# Substitutions in a nanobody against ribosomal protein L21

The starting design was a 122-residue nanobody modelled against 50S ribosomal protein L21 from Candidatus Daviesbacteria. None of these binders was made or tested, so all structures and outcomes are computed predictions.

Target sequence: MDWVIFELGGRQYQIRPGEELEVDRLPDSTKKLSLDKILMLSEKGKIELGKPYIKKNLSVEVVKNVRHKKIRVATYKAKSNERKVMGQRREVTIVKLLP

Starting nanobody: QVQLVESGGGLVQAGGSLRLSCAASGSVSSILIMGWYRQAPGKQRELVAVISNFDDRKYADSVEGRSTISSDNAKNTVYLQLSSLKPEDTAVYYCNALIGNRDNPHELDNYWGQGTQVTVSS

Co-folded model of the target and the binder:
């Protein structure tokens, strides 16, 4: 399989075999997730599209959970604006496509 | 932000041909898929053709054998050549692109053009 496109949590992601990718944080109890919203895939150069989803047994495994630090904006921020704009630390789950 | 602009639609006689173009402009990062969908009055939007950044192609059965999708990656442009046109091909044709997010390339943004009318007269 060359690649798959799936939907998770209202976002669309592309993954290839052997890749890890960041998705929005999954519950701590989740260690493996079946992909039930597969939109599109390519296998041996042939594209398959869902109507709206492809029925295929694909799963991802949770590798780890990560909390990213906010990327520092290299310009100025007014003190009052920075305090009113709540900085978000993005929490993500690293997943890997299972064979 | 990305904008998709279609061109090449119009009125054509049955049996004729036309070529649609779609150019992606703006903050275009990595295009994974570009293609064409169409919607006739009272019908659902349906696939016509798609092409991937690896030149994988998919055609709907209704146009296979009489359509060709191609791309010019330097111009972020996709083309659809339709021949042997039938009145049933009358529809609004929409360009579509799946483009990697600038912050997370594995997260895809889905873009649609405004559509271009194709009318096939008998």
């Amino acid at each position: 399989m060359d690649w798959v496109i799936f939907e998770l949590g209202g976002r669309q992601y592309q993954i290839r075999p052997g890749e890890e990718l960041e998705v929005d944080r999954l519950p701590d109890s989740t260690k493996k997730l079946s992909l039930d919203k597969i939109l599109m895939l390519s296998e041996k150069g042939k594209i398959e599209l869902g109507k709206p989803y492809i029925k295929k047994n694909l799963s991802v495994e949770v590798v780890k959970n990560v909390r990213h630090k906010k990327i520092r904006v290299a310009t100025y921020k007014a003190k009052s604006n920075e305090r009113k704009v709540m900085g978000q630390r993005r929490e993500v789950t690293i997943v890997k496509l299972l064979p | 932000q990305v904008q998709l602009v279609e061109s090449g639609g119009g009125l054509v006689q049955a049996g004729g041909s036309l070529r649609l173009s779609c150019a992606a402009s703006g903050s275009v990062s990595s295009i994974l898929i570009m293609g064409w969908y169409r919607q006739a009055p009272g019908k659902q939007r349906e696939l016509v053709a798609v092409i991937s950044n690896f030149d994988d192609r998919k055609y709907a059965d209704s146009v296979e054998g009489r359509s060709t999708i191609s791309s010019d990656n330097a111009k972020n442009t996709v083309y659809l050549q339709l021949s042997s046109l039938k009145p049933e091909d009358t529809a609004v044709y929409y360009c579509n692109a799946l483009i990697g997010n600038r912050d997370n390339p594995h997260e895809l943004d889905n873009y649609w053009g405004q559509g271009t009318q194709v009318t096939v007269s008998s």

Numbering runs sequentially along each chain, without an antibody scheme. The nanobody sat mainly on the target's strands. In CDR1, L32 lay against target I5 and Q14, and I33 against target W3 and M40. V50, D56 and K58 of CDR2 gathered around target I47, while K58 and framework L47 touched target L49. In CDR3, H106 and L108 paired their backbones with target Q14 and Q12, N104 hydrogen-bonded to the backbone of target E22, and E107 formed salt bridges with target R11 and R90.

Each candidate was built from and compared with the best design so far, called the reference.

## I to F at position 33

The variant with I to F at position 33 was predicted to lose much of its affinity. Isoleucine had rested against target W3 and M40, whereas the candidate could not be placed reliably on the target. Phenylalanine is also hydrophobic, so the likely problem was the size and shape of its ring.

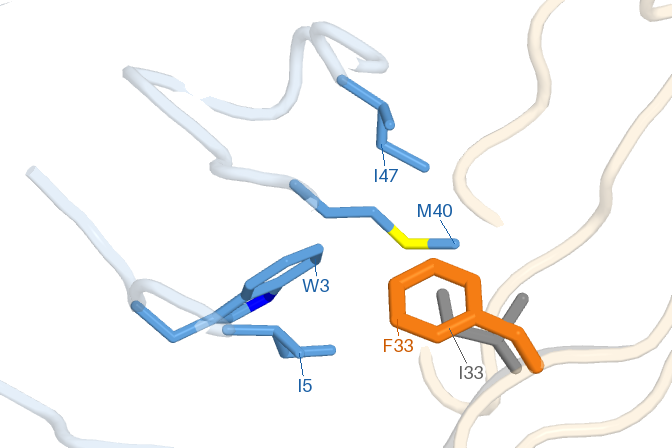
I to F at position 33, with the old side chain gray, the new one orange, and target W3, I5, M40 and I47 blue. In every panel, a dashed line is a polar contact in that particular model; the description keeps to bonds found in a majority of the models.

## K to V at position 58

Judged against the reference, K to V at position 58 greatly diminished predicted binding. Lysine had lain across target I47 and L49, and with valine no dependable binding arrangement emerged. Despite its charged tip, lysine has a long hydrocarbon stem, which may have covered these residues better than short, branched valine could.

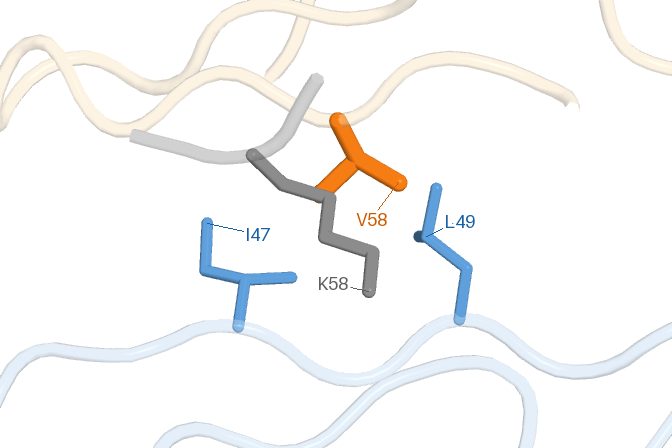
K to V at position 58, beside target I47 and L49.

## L to F at position 98

The modelled interface with L to F at position 98 was likely as good as that of the reference. Leucine had only grazed target I5, Q12 and M40, while phenylalanine settled against M40. However, binder I33 lost contact with target W3, and binder E107 lost its salt bridge to target R90. Gain and losses may have cancelled, and leucine stayed.

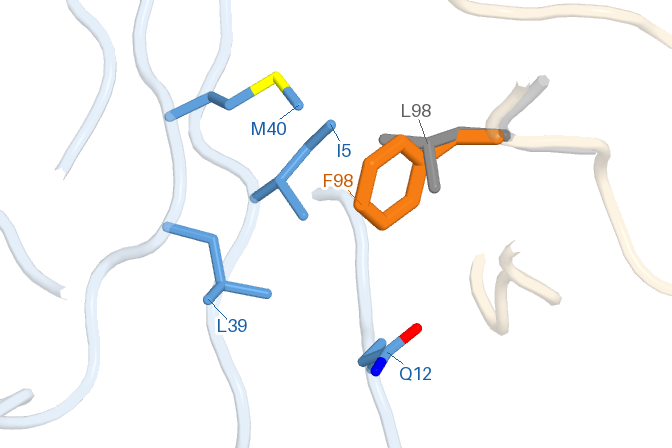
L to F at position 98, with target I5, Q12, L39 and M40.

## L to V at position 32 and S to D at position 52

According to the model, L to V at position 32 with S to D at position 52 probably boosted affinity by a large margin. Serine had scarcely reached target W3 and I47, but aspartate packed against both and hydrogen-bonded to W3, whose ring NH is a suitable partner for a carboxylate. Valine largely withdrew from target I5 and Q14, and binder D56 lost a hydrogen bond to target S42.

The new contacts suggested that aspartate helped, but neither substitution was tried alone, so the gain belonged to the pair. This candidate became the reference.

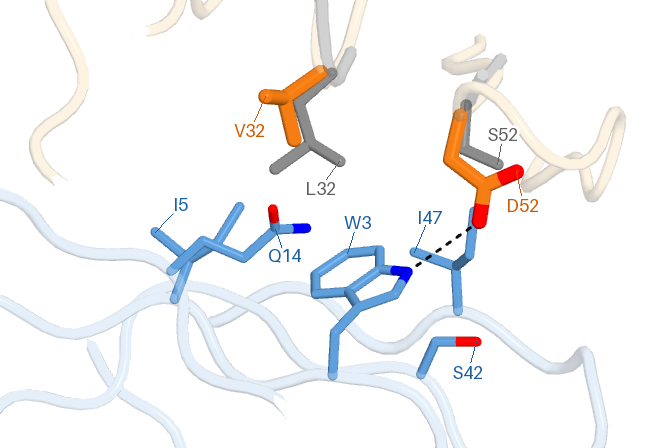
L to V at position 32 and S to D at position 52, with target W3, I5, Q14, S42 and I47.

## D to V at position 56

With D to V at position 56, the modelled binder appeared to hold the target about as tightly. Valine kept the contacts with target G45 and I47, added K46, and removed a negative charge near target D2. These apparent benefits may have been offset by binder D52 no longer packing against target W3. The substitution was not kept.

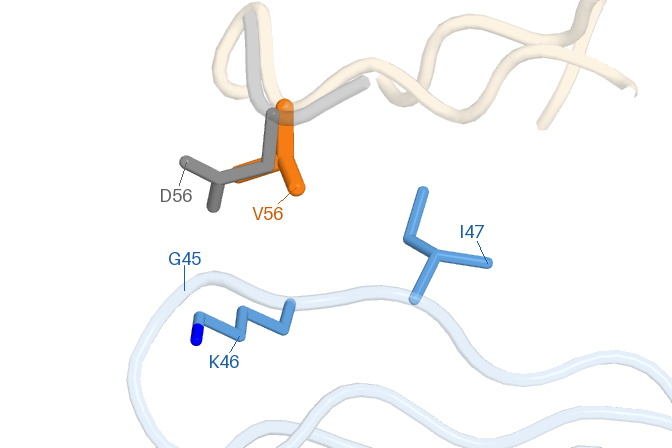
D to V at position 56, near target G45, K46 and I47.

## E to L at position 107

The candidate with E to L at position 107 roughly kept its predicted affinity. Leucine still lay against target R11 and Y13 but gave up the salt bridge to R11. Nearby, binder H106 traded a hydrogen bond to the backbone of target Q14 for one to target E19. Packing may therefore have mattered more here than charge. The reference retained glutamate.

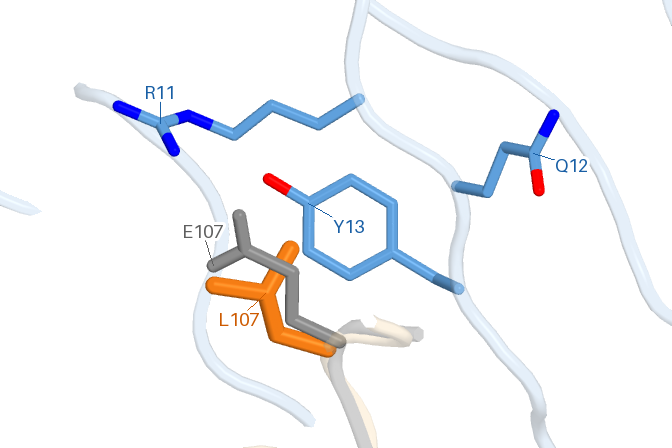
E to L at position 107, with target R11, Q12 and Y13.

## K to T at position 58

Compared with the reference, K to T at position 58 weakened predicted binding. Threonine still touched target L49 and made a hydrogen bond to the backbone of target I47, but it lost lysine's packing against I47. Like the valine result, this suggested that reach mattered, with the hydroxyl perhaps giving partial compensation. Lysine stayed.

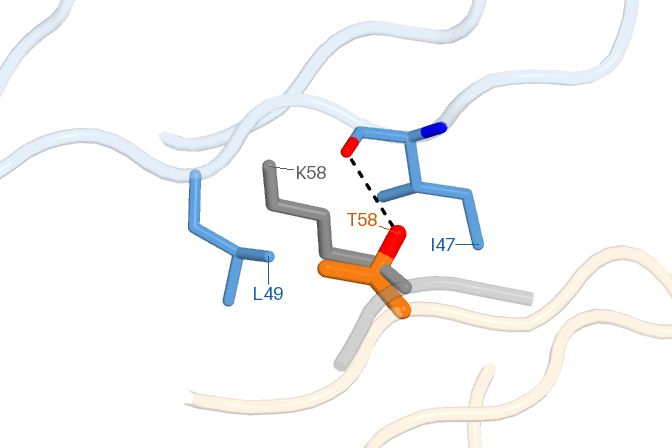
K to T at position 58, beside target I47 and L49.

## H to G at position 106

The computed interface with H to G at position 106 was likely better than that of the reference. Glycine preserved the backbone pairing with target Q14, but lost histidine's additional hydrogen bond to that backbone and its contact with target residue L21. Binder E107 also stopped packing against target R11.

These losses did not explain the improvement, although glycine's flexibility may have eased strain in the loop. The candidate became the reference, now carrying V32, D52 and G106.

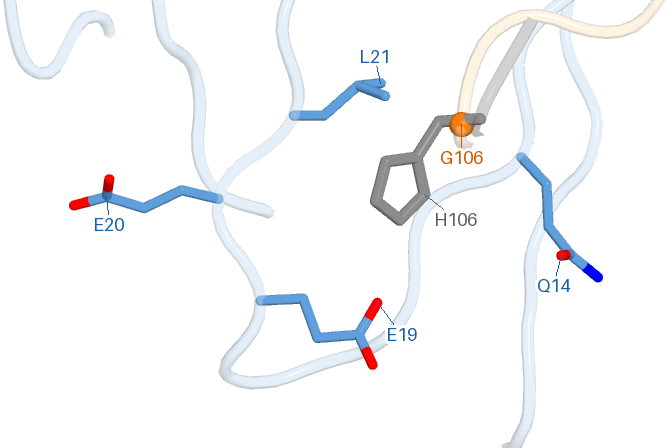
H to G at position 106, with target Q14, E19, E20 and L21.

## L to R at position 98 and L to E at position 108

In the model, L to R at position 98 with L to E at position 108 probably lowered affinity sharply. Both leucines had touched target I5, and binder L108 had also lain along target Q12, Y13 and Q14. The candidate had no trustworthy placement. Burying charges beside a hydrophobic residue was a plausible cost, though the two effects could not be separated.

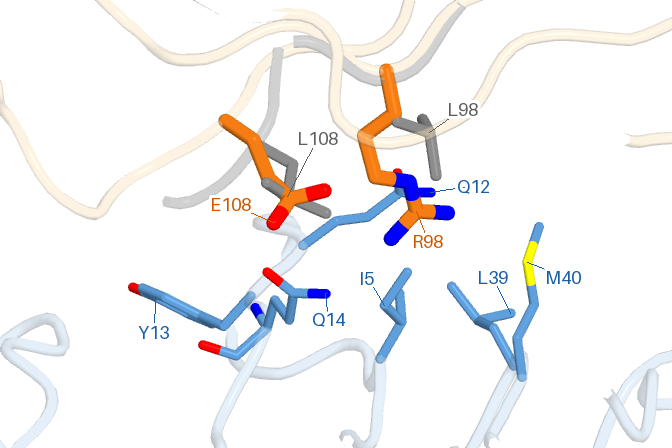
L to R at position 98 and L to E at position 108, laid onto the earlier design's pose, with target I5, Q12, Y13, Q14 and M40.

## V to E at position 32 and E to T at position 107

With V to E at position 32 and E to T at position 107, the binder was predicted to hold the target far less tightly. Valine had only brushed target I5 and Q14, while binder E107 had touched target Y13 and formed salt bridges with R11 and R90. The new complex was too uncertain to read. A charge near target I5, threonine's shorter reach, or both may have been responsible.

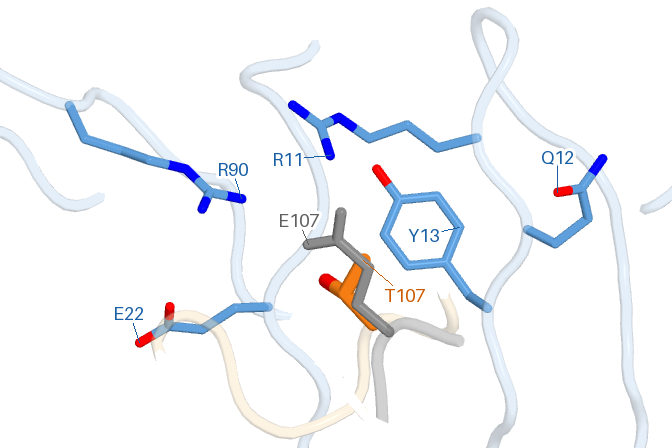
E to T at position 107, with target R11, Q12, Y13, E22 and R90.

## D to L at position 52

The variant with D to L at position 52 suffered a large loss of predicted affinity. Leucine kept aspartate's contacts with target W3 and I47 and added M40. However, binder I33 came away from target W3, and binder D56 from target G45. The bulkier side chain may have displaced its neighbours, so that an added hydrophobic contact cost more than it gave.

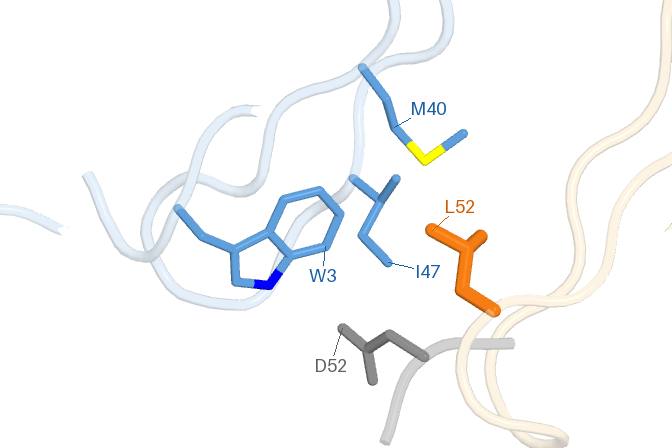
D to L at position 52, among target W3, M40 and I47.

## D to L at position 52 and D to H at position 56

Against the reference, D to L at position 52 with D to H at position 56 gave much weaker predicted binding. Leucine touched target W3 and I47, as aspartate had, while histidine kept target I47 but lost G45. Binder I33 again parted from target W3. Leucine alone had also done very poorly, so histidine offered no evident rescue.

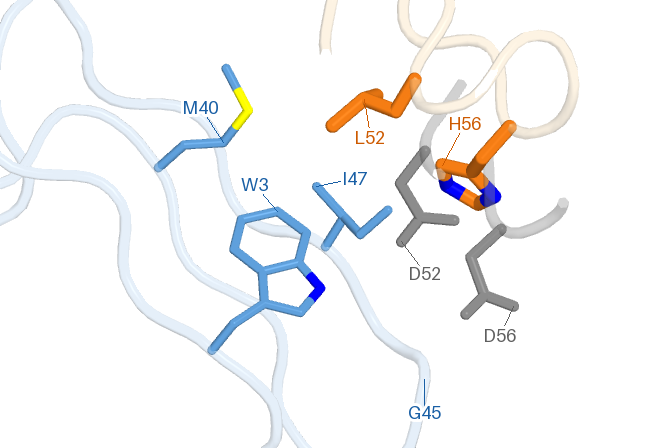
D to L at position 52 and D to H at position 56, with target W3, M40, G45 and I47.

## L to H at position 108

The predicted interface with L to H at position 108 was likely far worse than that of the reference. Leucine had nestled among target I5, Q12, Y13 and Q14 while pairing its backbone with Q12. With histidine, no convincing complex emerged. Together with the earlier candidate carrying glutamate here, this suggested that the site suited a nonpolar side chain.

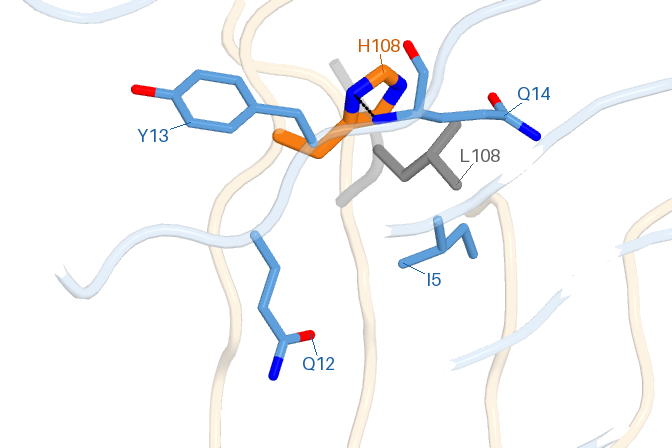
L to H at position 108, with target I5, Q12, Y13 and Q14.

## V to F at position 32 and R to L at position 57

By the model's estimate, V to F at position 32 with R to L at position 57 probably left affinity about the same. Phenylalanine packed against target W3, I5 and Q14, where valine had made little contact, and position 57 only skimmed target I47 with either residue. Binder I33 lost target M40 and binder V50 lost target L49, possibly cancelling the gain. Neither substitution was carried forward.

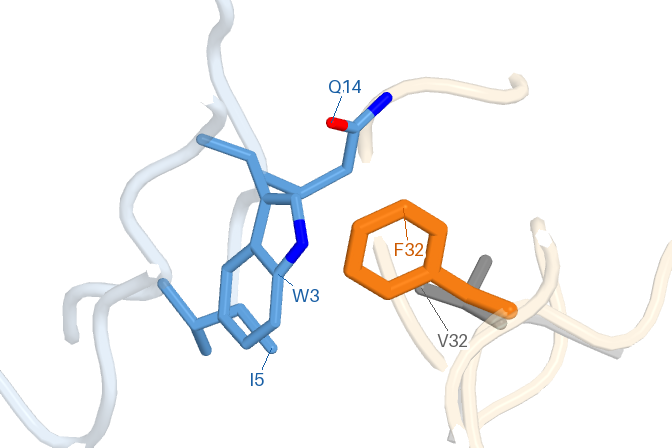
V to F at position 32, beside target W3, I5 and Q14.

## D to V at position 56, with G106 present

With D to V at position 56, now on the reference containing G106, modelled binding appeared about as tight as before. Valine again added target K46 to the contacts with G45 and I47, while binder V50 lost target L49. Similar results in two backgrounds suggested that the charge here mattered little. Aspartate stayed.

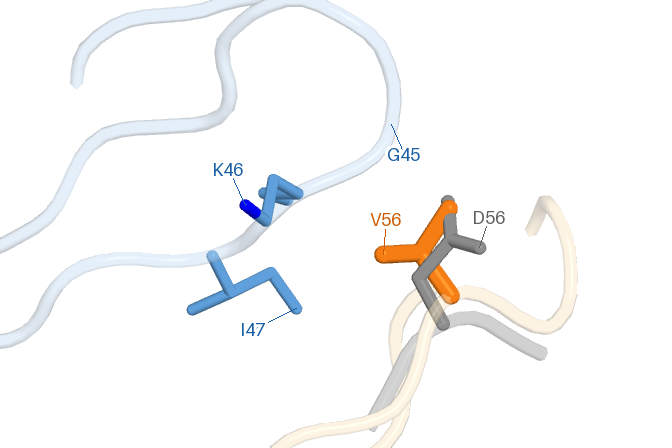
D to V at position 56, with target G45, K46 and I47.

## I to V at position 33

The variant with I to V at position 33 was expected to keep about the same affinity. Valine, one carbon smaller, preserved the contacts with target W3 and M40. Given the phenylalanine result, this site seemed to tolerate trimming better than enlargement. The reference was unchanged.

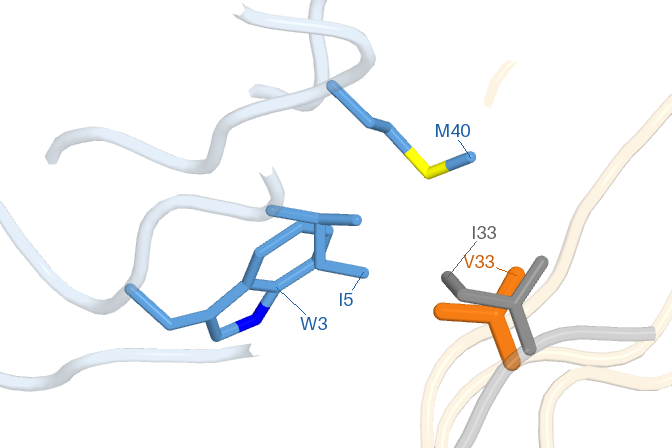
I to V at position 33, near target W3, I5 and M40.

## The final design

The best design carried L to V at position 32, S to D at position 52 and H to G at position 106. It was predicted to bind far better than the start, and its interface was modelled with confidence.

Final nanobody: QVQLVESGGGLVQAGGSLRLSCAASGSVSSIVIMGWYRQAPGKQRELVAVIDNFDDRKYADSVEGRSTISSDNAKNTVYLQLSSLKPEDTAVYYCNALIGNRDNPGELDNYWGQGTQVTVSS

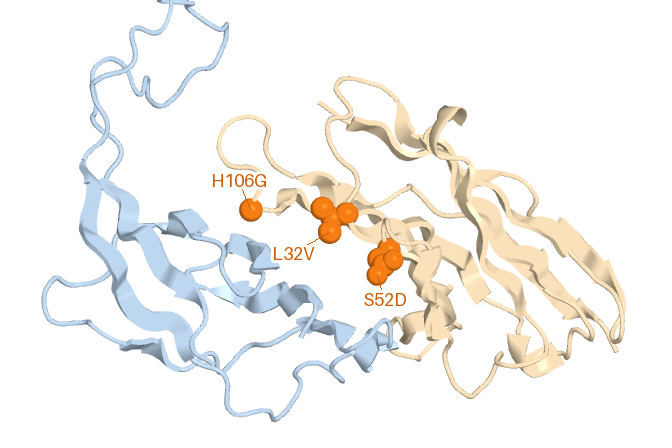
The final complex, with the target pale blue, the binder pale orange, and side chains that differ from the start as orange spheres.

## What this target wants from a binder

The predictions favored well-fitted cover for the target's hydrophobic strand residues. On the binder, that meant isoleucine or valine at 33 against target W3 and M40, a long lysine at 58 across target I47 and L49, and leucine at 108 against target I5 and Q12 through Q14. Beside target W3, they favored aspartate at 52, which arrived together with valine at 32.

In CDR3, they preferred glycine to histidine at 106, with the backbone pairing to target Q12 and Q14 intact. Position 107 accepted glutamate or leucine, 98 accepted leucine or phenylalanine, and 56 in CDR2 accepted aspartate or valine.

The predictions argued against phenylalanine at 33, leucine at 52, short branched residues at 58 and polar replacements at 108. Charges at 32 and 98 and threonine at 107 were suspect, though seen only in paired substitutions. Added packing brought no predicted benefit when it came at the expense of binder I33's contacts with target W3 or M40.